The target is the lipoate-binding glycine cleavage system H protein from Lactobacillaceae.

Target sequence: MATTYFWQDELAAGQIRLGLTQEAQETLGKIKYVDLPTIGASLTTGKPFLSVEAEKAVLDLEAPLAGTIVDVHQELSDKPALLDETDHNQNWVVTVSTK

Starting nanobody, numbered sequentially: DVQLVESGGGLVQAGGSLRLSCAASGFTLSDRDMYWGRQAPGKGREWVSGIFGSGFIRAYASSVKGRFTISRDNAKNTLYLQMNNLKPEDTALYYCVKPRDESVNIFEVLNTNSYWGQGTQVTVSS

In silico complex, binder last:
Amino acid sequence: MATTYFWQDELAAGQIRLGLTQEAQETLGKIKYVDLPTIGASLTTGKPFLSVEAEKAVLDLEAPLAGTIVDVHQELSDKPALLDETDHNQNWVVTVSTK
Amino acid sequence: DVQLVESGGGLVQAGGSLRLSCAASGFTLSDRDMYWGRQAPGKGREWVSGIFGSGFIRAYASSVKGRFTISRDNAKNTLYLQMNNLKPEDTALYYCVKPRDESVNIFEVLNTNSYWGQGTQVTVSS
């Protein structure tokens, strides 16, 4: 059975918020550092858009959709533990405009 | 009956490249969590790389990040590990792993009840 590692919330038409599912959190373990992308960056489905560091591994997160980043969860730079939360208002990563 | 068969190992000089293959049968590997591990002589098993779900997350041990790339070809039901800029410390038996239970932390998958291949030897000479 396929495992989904991103949740996607539609905030408005053409605006999709992305974050990690509970399955992703359980599989990937505790995240120590997040290298956030820049607002305005383009996402291409299947291409890396985010890097995070867990214990002794670096994780390349590939984009699950195409679009342009219009918002970034800046607090993750100081508080990467927010990625371990279940509340989508706390564990989101980026908001993407799909045009 | 799940089977994993690794190939593509060999002897290579430091700085060289190899591409390992893991042919899977008995299940469809697309959208599954799959891993590469390795074991050097006299040492414990080492987690090397993983690919998760439909390929949206790829993970690498810090020692191989930037040199190794995990991928898969769903039409061939095959997992790959492209290894570039090989170093003598990469010498090991390399094997692919399919977890029976995908809720396991990525660093514990080698210690769980998983399906294993027999491995392919990679030897890097200086």
């Amino acid at each position: 059975m396929a495992t989904t590692y991103f949740w996607q919330d539609e905030l408005a038409a053409g605006q999709i918020r992305l974050g990690l599912t509970q399955e992703a959190q359980e599989t990937l373990g505790k995240i120590k550092y997040v290298d956030l992308p820049t607002i305005g960056a383009s996402l291409t489905t299947g291409k890396p858009f985010l890097s995070v560091e867990a214990e002794k591994a670096v994780l390349d997160l590939e984009a699950p959709l195409a679009g342009t980043i219009v918002d970034v969860h800046q607090e993750l730079s100081d508080k990467p533990a927010l990625l371990d939360e279940t509340d989508h208002n706390q564990n989101w990563v980026v908001t993407v405009s799909t045009k | 009956d799940v089977q994993l068969v690794e190939s593509g190992g060999g002897l290579v000089q430091a700085g060289g490249s190899l591409r390992l293959s893991c042919a899977a049968s008995g299940f469809t590997l697309s959208d599954r969590d799959m891993y590469w591990g390795r074991q050097a002589p006299g040492k414990g098993r080492e987690w090397v790389s993983g690919i998760f779900g439909s390929g949206f997350i790829r993970a690498y041990a810090s020692s191989v990040k930037g040199r190794f790339t995990i991928s898969r070809d769903n039409a061939k039901n095959t997992l790959y590990l492209q290894m570039n800029n090989l170093k003598p410390e990469d010498t090991a038996l390399y094997y692919c792993v399919k977890p029976r239970d995908e809720s396991v932390n990525i660093f514990e998958v080698l210690n769980t009840n998983s399906y294993w291949g027999q491995g392919t030897q990679v030897t890097v000479s200086s």

Every structure and binding effect described here is computed rather than measured.

Is Arg58→Lys + Asn105→Pro + Asn113→Asp a good idea for binding? The binder's Arg58, in CDR2, forms a salt bridge with target Glu62 and a backbone hydrogen bond with Asp60. In CDR3, Asn105 skims target residues 26–29, and Asn113 has no steady partner.

Good idea: predicted affinity rises, and this variant becomes the template. Lys58 keeps both bonds, while the binder's Phe56 and Ile57 gain packing. Proline may stiffen CDR3, but no single change can take the credit.

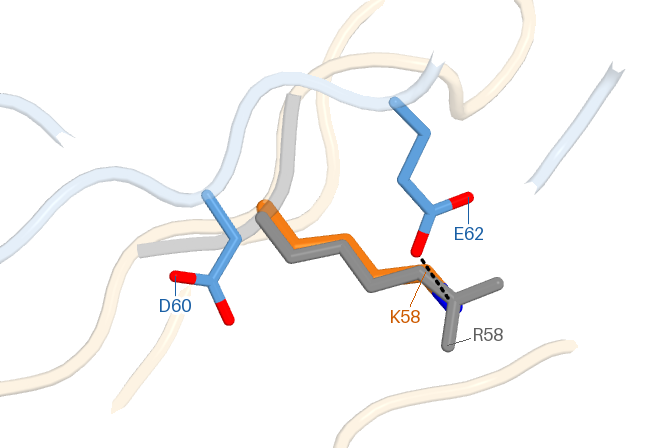
Arg58→Lys beside target Asp60 and Glu62, with the old side chain gray, the new one orange and the target blue. The close-ups each come from a single predicted structure, whose polar contacts are dashed; the discussion ignores those that don't recur across predictions.

Would Asp101→Arg hurt how the binder sticks? This CDR3 aspartate has no lasting contact with the target.

No real effect is predicted, so the template stays. Arginine finds no partner either, which probably explains why reversing the charge matters so little.

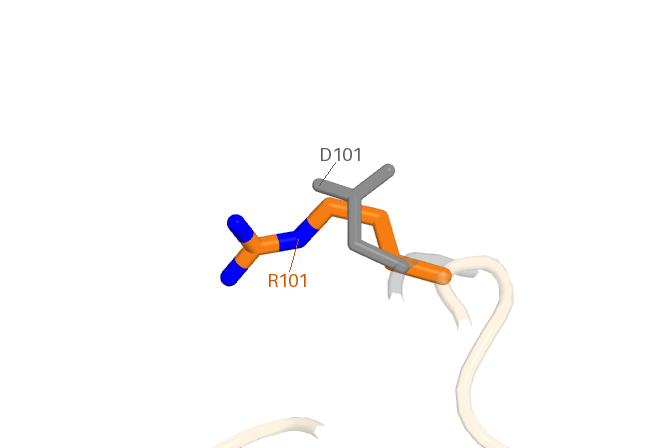
Asp101→Arg, with no target residue near enough to show.

Would you keep Asp31→Asn + Gly55→Arg + Phe107→Ala? In CDR1, Asp31 rests against target Ala2. CDR2's Gly55 grazes target Glu62, and CDR3's Phe107 lies on target Lys56 and Ala57.

Drop it: predicted binding suffers badly, and no reliable complex emerges. Arginine may strain the CDR2 turn where glycine sat, though the three changes can't be separated.

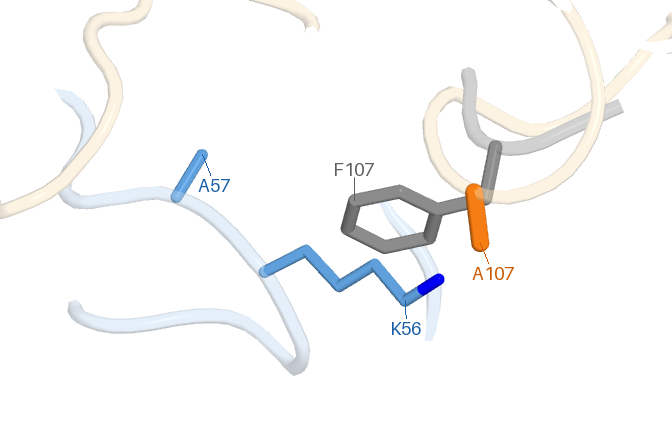
Phe107→Ala near target Lys56 and Ala57.

Which way does Gly53→Pro + Val104→Ile move binding? Gly53 in CDR2 brushes target Thr3, and Val104 in CDR3 brushes target Thr27.

Sharply downward in the prediction, so the template stands. Both new residues touch the target only lightly, and the binder's Asp31 loses target Ala2. Such small shifts explain little, and the trouble may lie in loop shape.

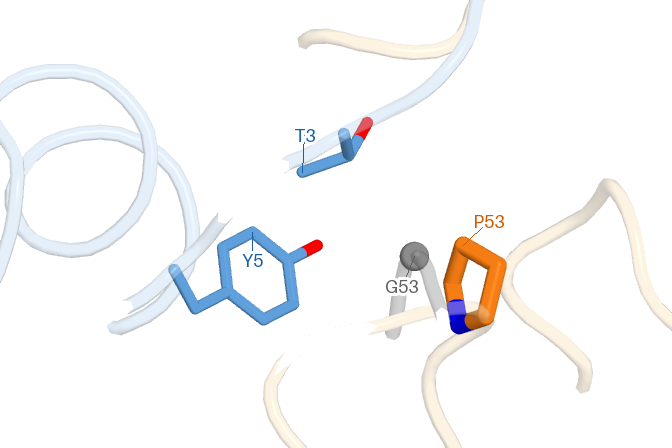
Gly53→Pro beside target Thr3 and Tyr5.

After Gly53→Tyr + Ser103→Gly, how well does the nanobody bind? Gly53 sits by target Thr3, while CDR3's Ser103 makes glancing contact with target Glu23, Glu26 and Thr27.

Probably far less well, with no convincing bound arrangement, and the variant is discarded. Tyrosine could crowd CDR2, or glycine could loosen CDR3.

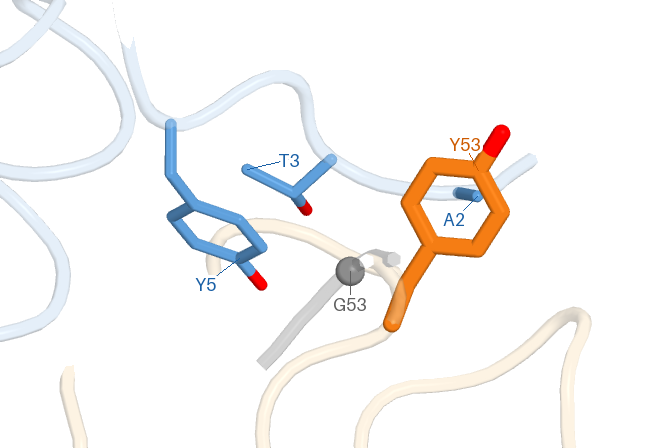
Gly53→Tyr near target Ala2, Thr3 and Tyr5.

Does Ser103→Phe alone weaken or strengthen the grip? The small serine only just reaches target Glu23, Glu26 and Thr27.

It strengthens the predicted grip, giving a new template. Phe103 settles against target Thr4, Tyr5 and Glu23. The binder's Asp33 now packs on Tyr5 too, although Asp31 leaves target Ala2. The ring likely covers surface that serine left open.

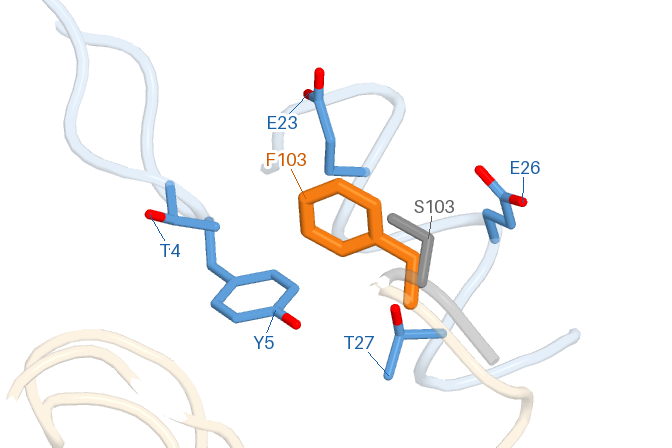
Ser103→Phe among target Thr4, Tyr5, Glu23, Glu26 and Thr27.

What about Gly53→Asp + Ile57→Val: good idea or bad? Gly53 now grazes target Tyr5, and Ile57, also in CDR2, nestles against target Tyr5, Phe6, Leu28 and Leu61.

Bad idea: predicted binding plunges, and neither change is kept. Asp53 gains a hydrogen bond to the backbone of target Tyr5, but the shorter Val57 loses Phe6 and Leu28, and other packing slips. One new bond apparently can't pay for a poorer hydrophobic fit or the loss of glycine.

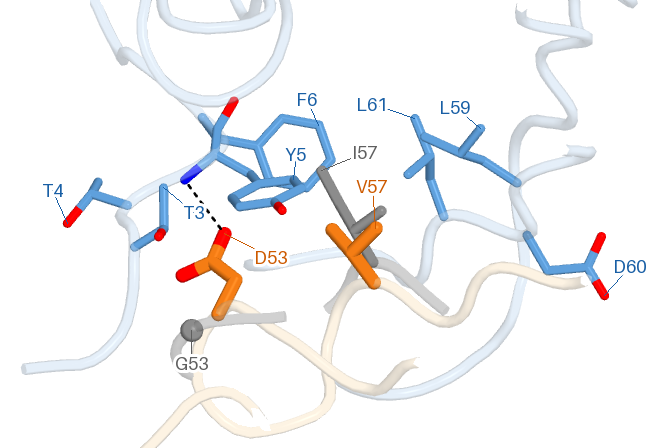
Ile57→Val + Gly53→Asp with target Thr4, Tyr5, Phe6 and Leu61.

Would Phe103→His + Leu110→Val hurt? Phe103 covers target Thr4, Tyr5 and Glu23, while Leu110 in CDR3 has no steady target contact.

Probably not: modelled binding is about level, and the template stays. His103 still packs on target Tyr5 and Glu23 and hydrogen-bonds to Tyr5 and, through a backbone bond, Thr27. Those gains may offset packing lost by the binder's Ile106 and Phe107.

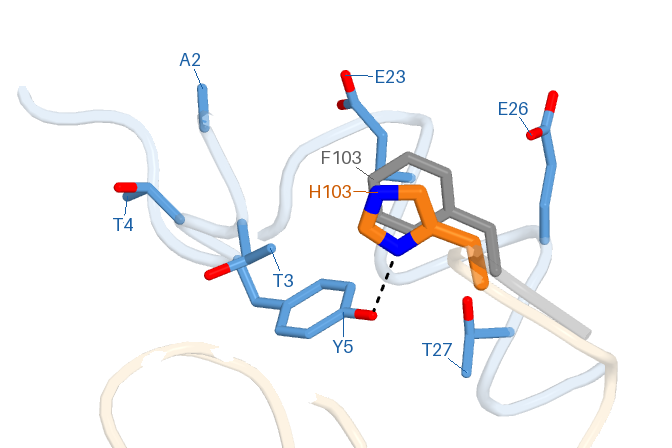
Phe103→His near target Thr3, Tyr5, Glu23 and Thr27.

Keep Phe52→Trp or drop it? This CDR2 phenylalanine presses against target Tyr5, Thr27 and Leu28.

Drop it: predicted binding is much worse, and the binder finds no dependable placement. Tryptophan's double ring is probably too large for the space.

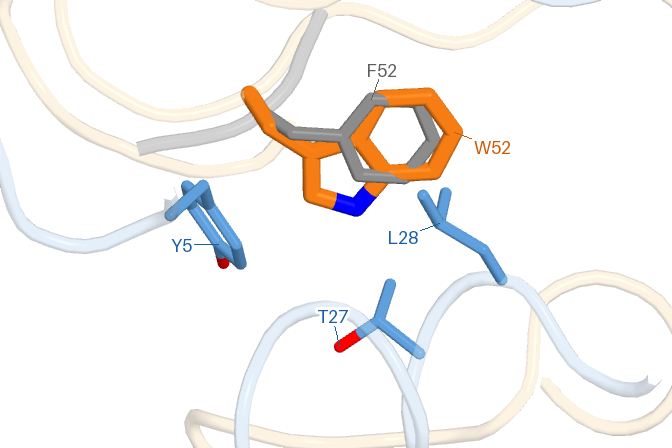
Phe52→Trp beside target Tyr5, Thr27 and Leu28.

In which direction does Phe56→Pro send binding? Phe56 spreads across target Phe6, Thr45, Gly46 and Glu62 through Pro64, and its backbone hydrogen-bonds to that of Glu62.

Steeply down, by prediction, so phenylalanine stays. Proline preserves the backbone bond but packs only on target Phe6, suggesting that the broad aromatic contact is what it fails to replace.

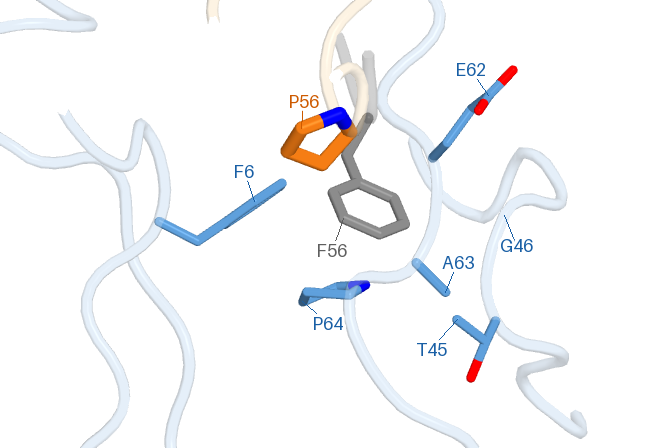
Phe56→Pro with target Phe6, Thr45, Gly46, Glu62, Ala63 and Pro64.

How well does the binder do after Ile57→Met? Isoleucine fits among target Tyr5, Phe6, Leu28 and Leu61.

Probably much worse, and the change is dropped. Methionine trades target Phe6 for Ala24, while the binder's Phe52, Phe103 and Ile106 each lose some packing. Taken with the valine variant, this suggests that isoleucine's shape matters as well as its hydrophobicity.

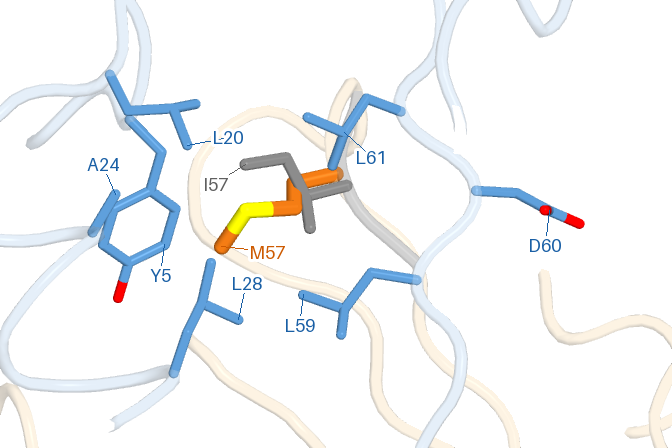
Ile57→Met among target Tyr5, Ala24, Leu28 and Leu61.

Does Phe56→Tyr + Phe103→Gly + Leu110→Ile tighten or loosen the hold? Phe56 covers the patch around target Glu62, Phe103 lies against target Tyr5 and its neighbors, and Leu110 has no regular partner.

It loosens the predicted hold, so the template stands. Tyr56 retains phenylalanine's contacts, but Gly103 merely brushes target Thr27. Losing the ring at 103 is the likeliest cause.

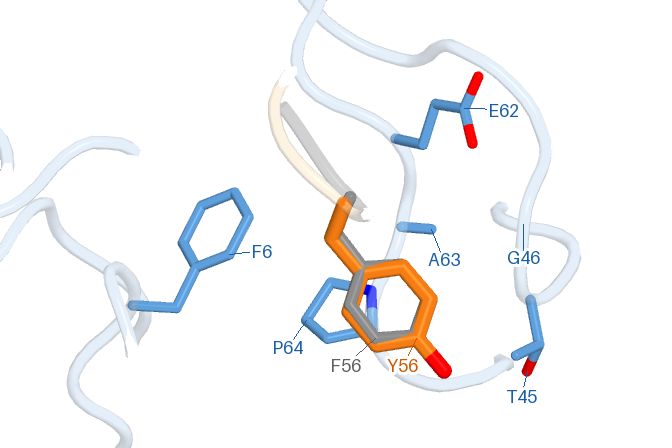
Phe56→Tyr with target Phe6, Thr45, Gly46, Glu62, Ala63 and Pro64.

Is Asp33→Pro + Phe52→Tyr + Lys58→Arg a good move? Asp33 in CDR1 hydrogen-bonds to target Tyr5, Phe52 packs on that same residue, and Lys58 pairs with target Glu62.

Bad move: predicted binding collapses, leaving no credible complex to carry forward. Arginine made the salt bridge in the starting design, so suspicion falls on removing Asp33's hydrogen bond or adding a hydroxyl at 52.

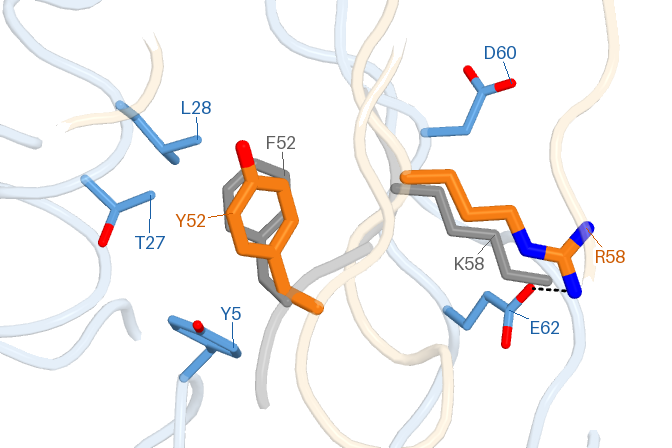
Lys58→Arg + Phe52→Tyr with target Tyr5, Thr27, Leu28, Asp60 and Glu62.

Would Phe107→Met harm binding? The ring rests on target Lys56 and Ala57.

No, the prediction hardly moves, and the template is unchanged. Methionine packs only against Lys56, hinting that the ring contributes little.

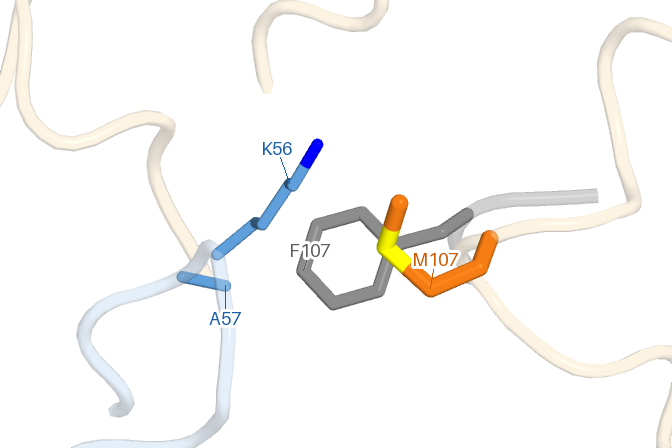
Phe107→Met beside target Lys56 and Ala57.

Would you keep Phe52→Leu + Ser54→Gly? Phe52 contacts target Tyr5, Thr27 and Leu28, while Ser54 in CDR2 has no steady partner.

Keep it: predicted binding improves, and this is the new template. Leu52 packs only on target Tyr5, and Gly54 grazes target Met1. The binder's Phe56 and Ile57 leave target Phe6 and pick up Ala2 and Leu59, respectively. A smaller hydrophobic residue, a more flexible turn or both may let CDR2 settle better.

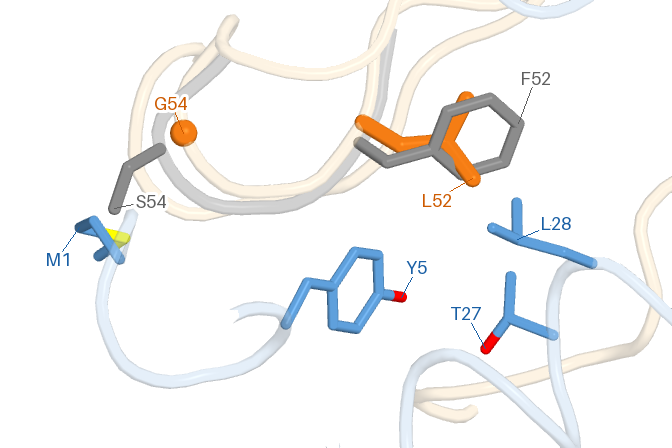
Phe52→Leu + Ser54→Gly near target Met1, Tyr5, Thr27 and Leu28.

Which way does binding go with Leu52→Gln + Pro105→Asn? Leu52 leans on target Tyr5, and Pro105 lightly touches target Glu26 and Thr27.

Far downward in the prediction, with no trustworthy bound structure, so both changes go. The starting design accommodated Asn105, which makes a polar glutamine at the hydrophobic contact the stronger suspect.

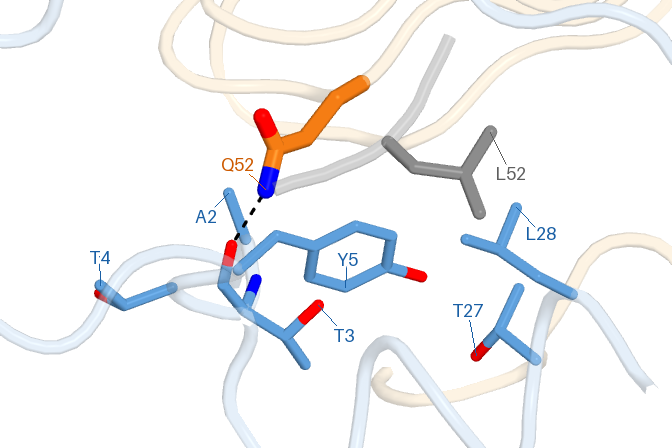
Leu52→Gln near target Tyr5, Thr27 and Leu28.

After Phe107→Gly, how well does the nanobody bind? Phe107 still lies on target Lys56 and Ala57.

Probably better than before, and the variant becomes the template. Glycine only skims Lys56, the binder's Ser62 loses a backbone bond to that residue, and Ile57 loses target Leu59. These losses don't explain the gain, though glycine may let CDR3 relax. The earlier alanine came with two other changes, so it says little about side-chain size here.

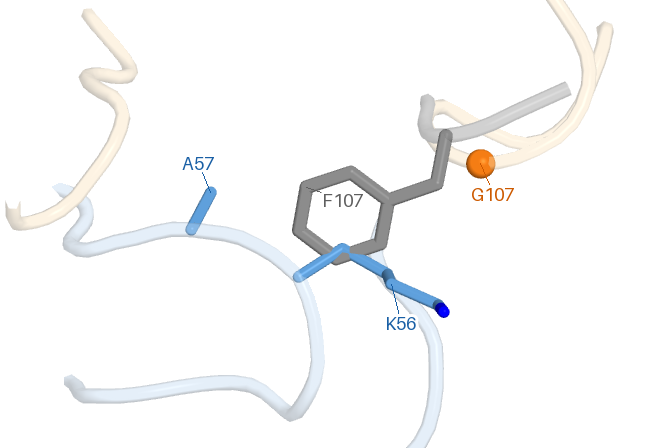
Phe107→Gly beside target Lys56 and Ala57.

Does Glu108→Asp weaken or strengthen the grip? This CDR3 glutamate has no consistent target contact.

Neither: the predicted grip is essentially unchanged, and the template stays. Aspartate keeps the charge and likewise finds no partner.

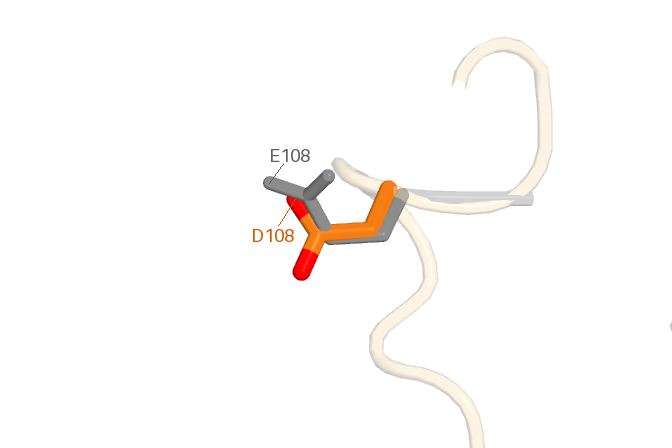
Glu108→Asp, with no target residue close enough to draw.

Is Val104→Phe a good idea or a bad one? Valine makes only a faint contact with target Thr27.

Bad idea: predicted affinity falls steeply, so valine stays. Phenylalanine makes the same faint contact, which leaves the drop unexplained. Extra bulk may disturb CDR3, as it may have in the earlier isoleucine variant.

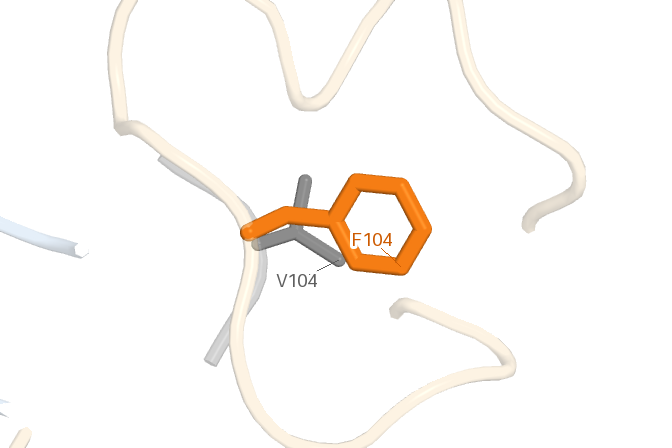
Val104→Phe, with no target residue within drawing range.

The best design overall carries Phe52→Leu + Ser54→Gly + Arg58→Lys + Ser103→Phe + Asn105→Pro + Phe107→Gly + Asn113→Asp. It is predicted to bind far better than the start, with a confidently modelled interface.

Final sequence: DVQLVESGGGLVQAGGSLRLSCAASGFTLSDRDMYWGRQAPGKGREWVSGILGGGFIKAYASSVKGRFTISRDNAKNTLYLQMNNLKPEDTALYYCVKPRDEFVPIGEVLNTDSYWGQGTQVTVSS

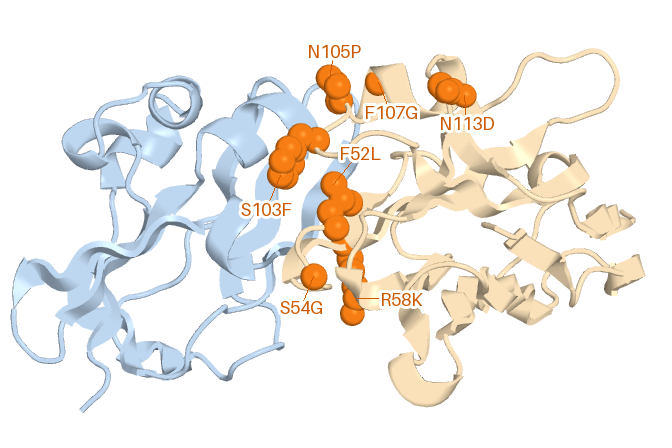
The final complex, with the target pale blue, the binder pale orange and side chains that differ from the start as orange spheres.

The predictions favor a binder that surrounds target Tyr5, with a hydrogen bond from Asp33, a modest hydrophobic side chain such as leucine at 52, isoleucine at 57 and a ring at 103. They also favor an aromatic residue at 56, spread over the patch around target Glu62.

Along the target's strand, the binder's Phe56, Lys58 and Tyr60 supply backbone hydrogen bonds, while positive charges at 58 and 65 meet target Glu62 and Asp60. The binder's Trp47 rests on target Ala57, and Ile106 holds target Thr27 and Leu28. Position 107 is predicted to do best as glycine.

The changes to avoid, on these predictions, are larger or polar residues at 52, proline at 56, reshaping Ile57 and extra bulk at 104. Gly53 is also best left alone, although its replacements always came with another change.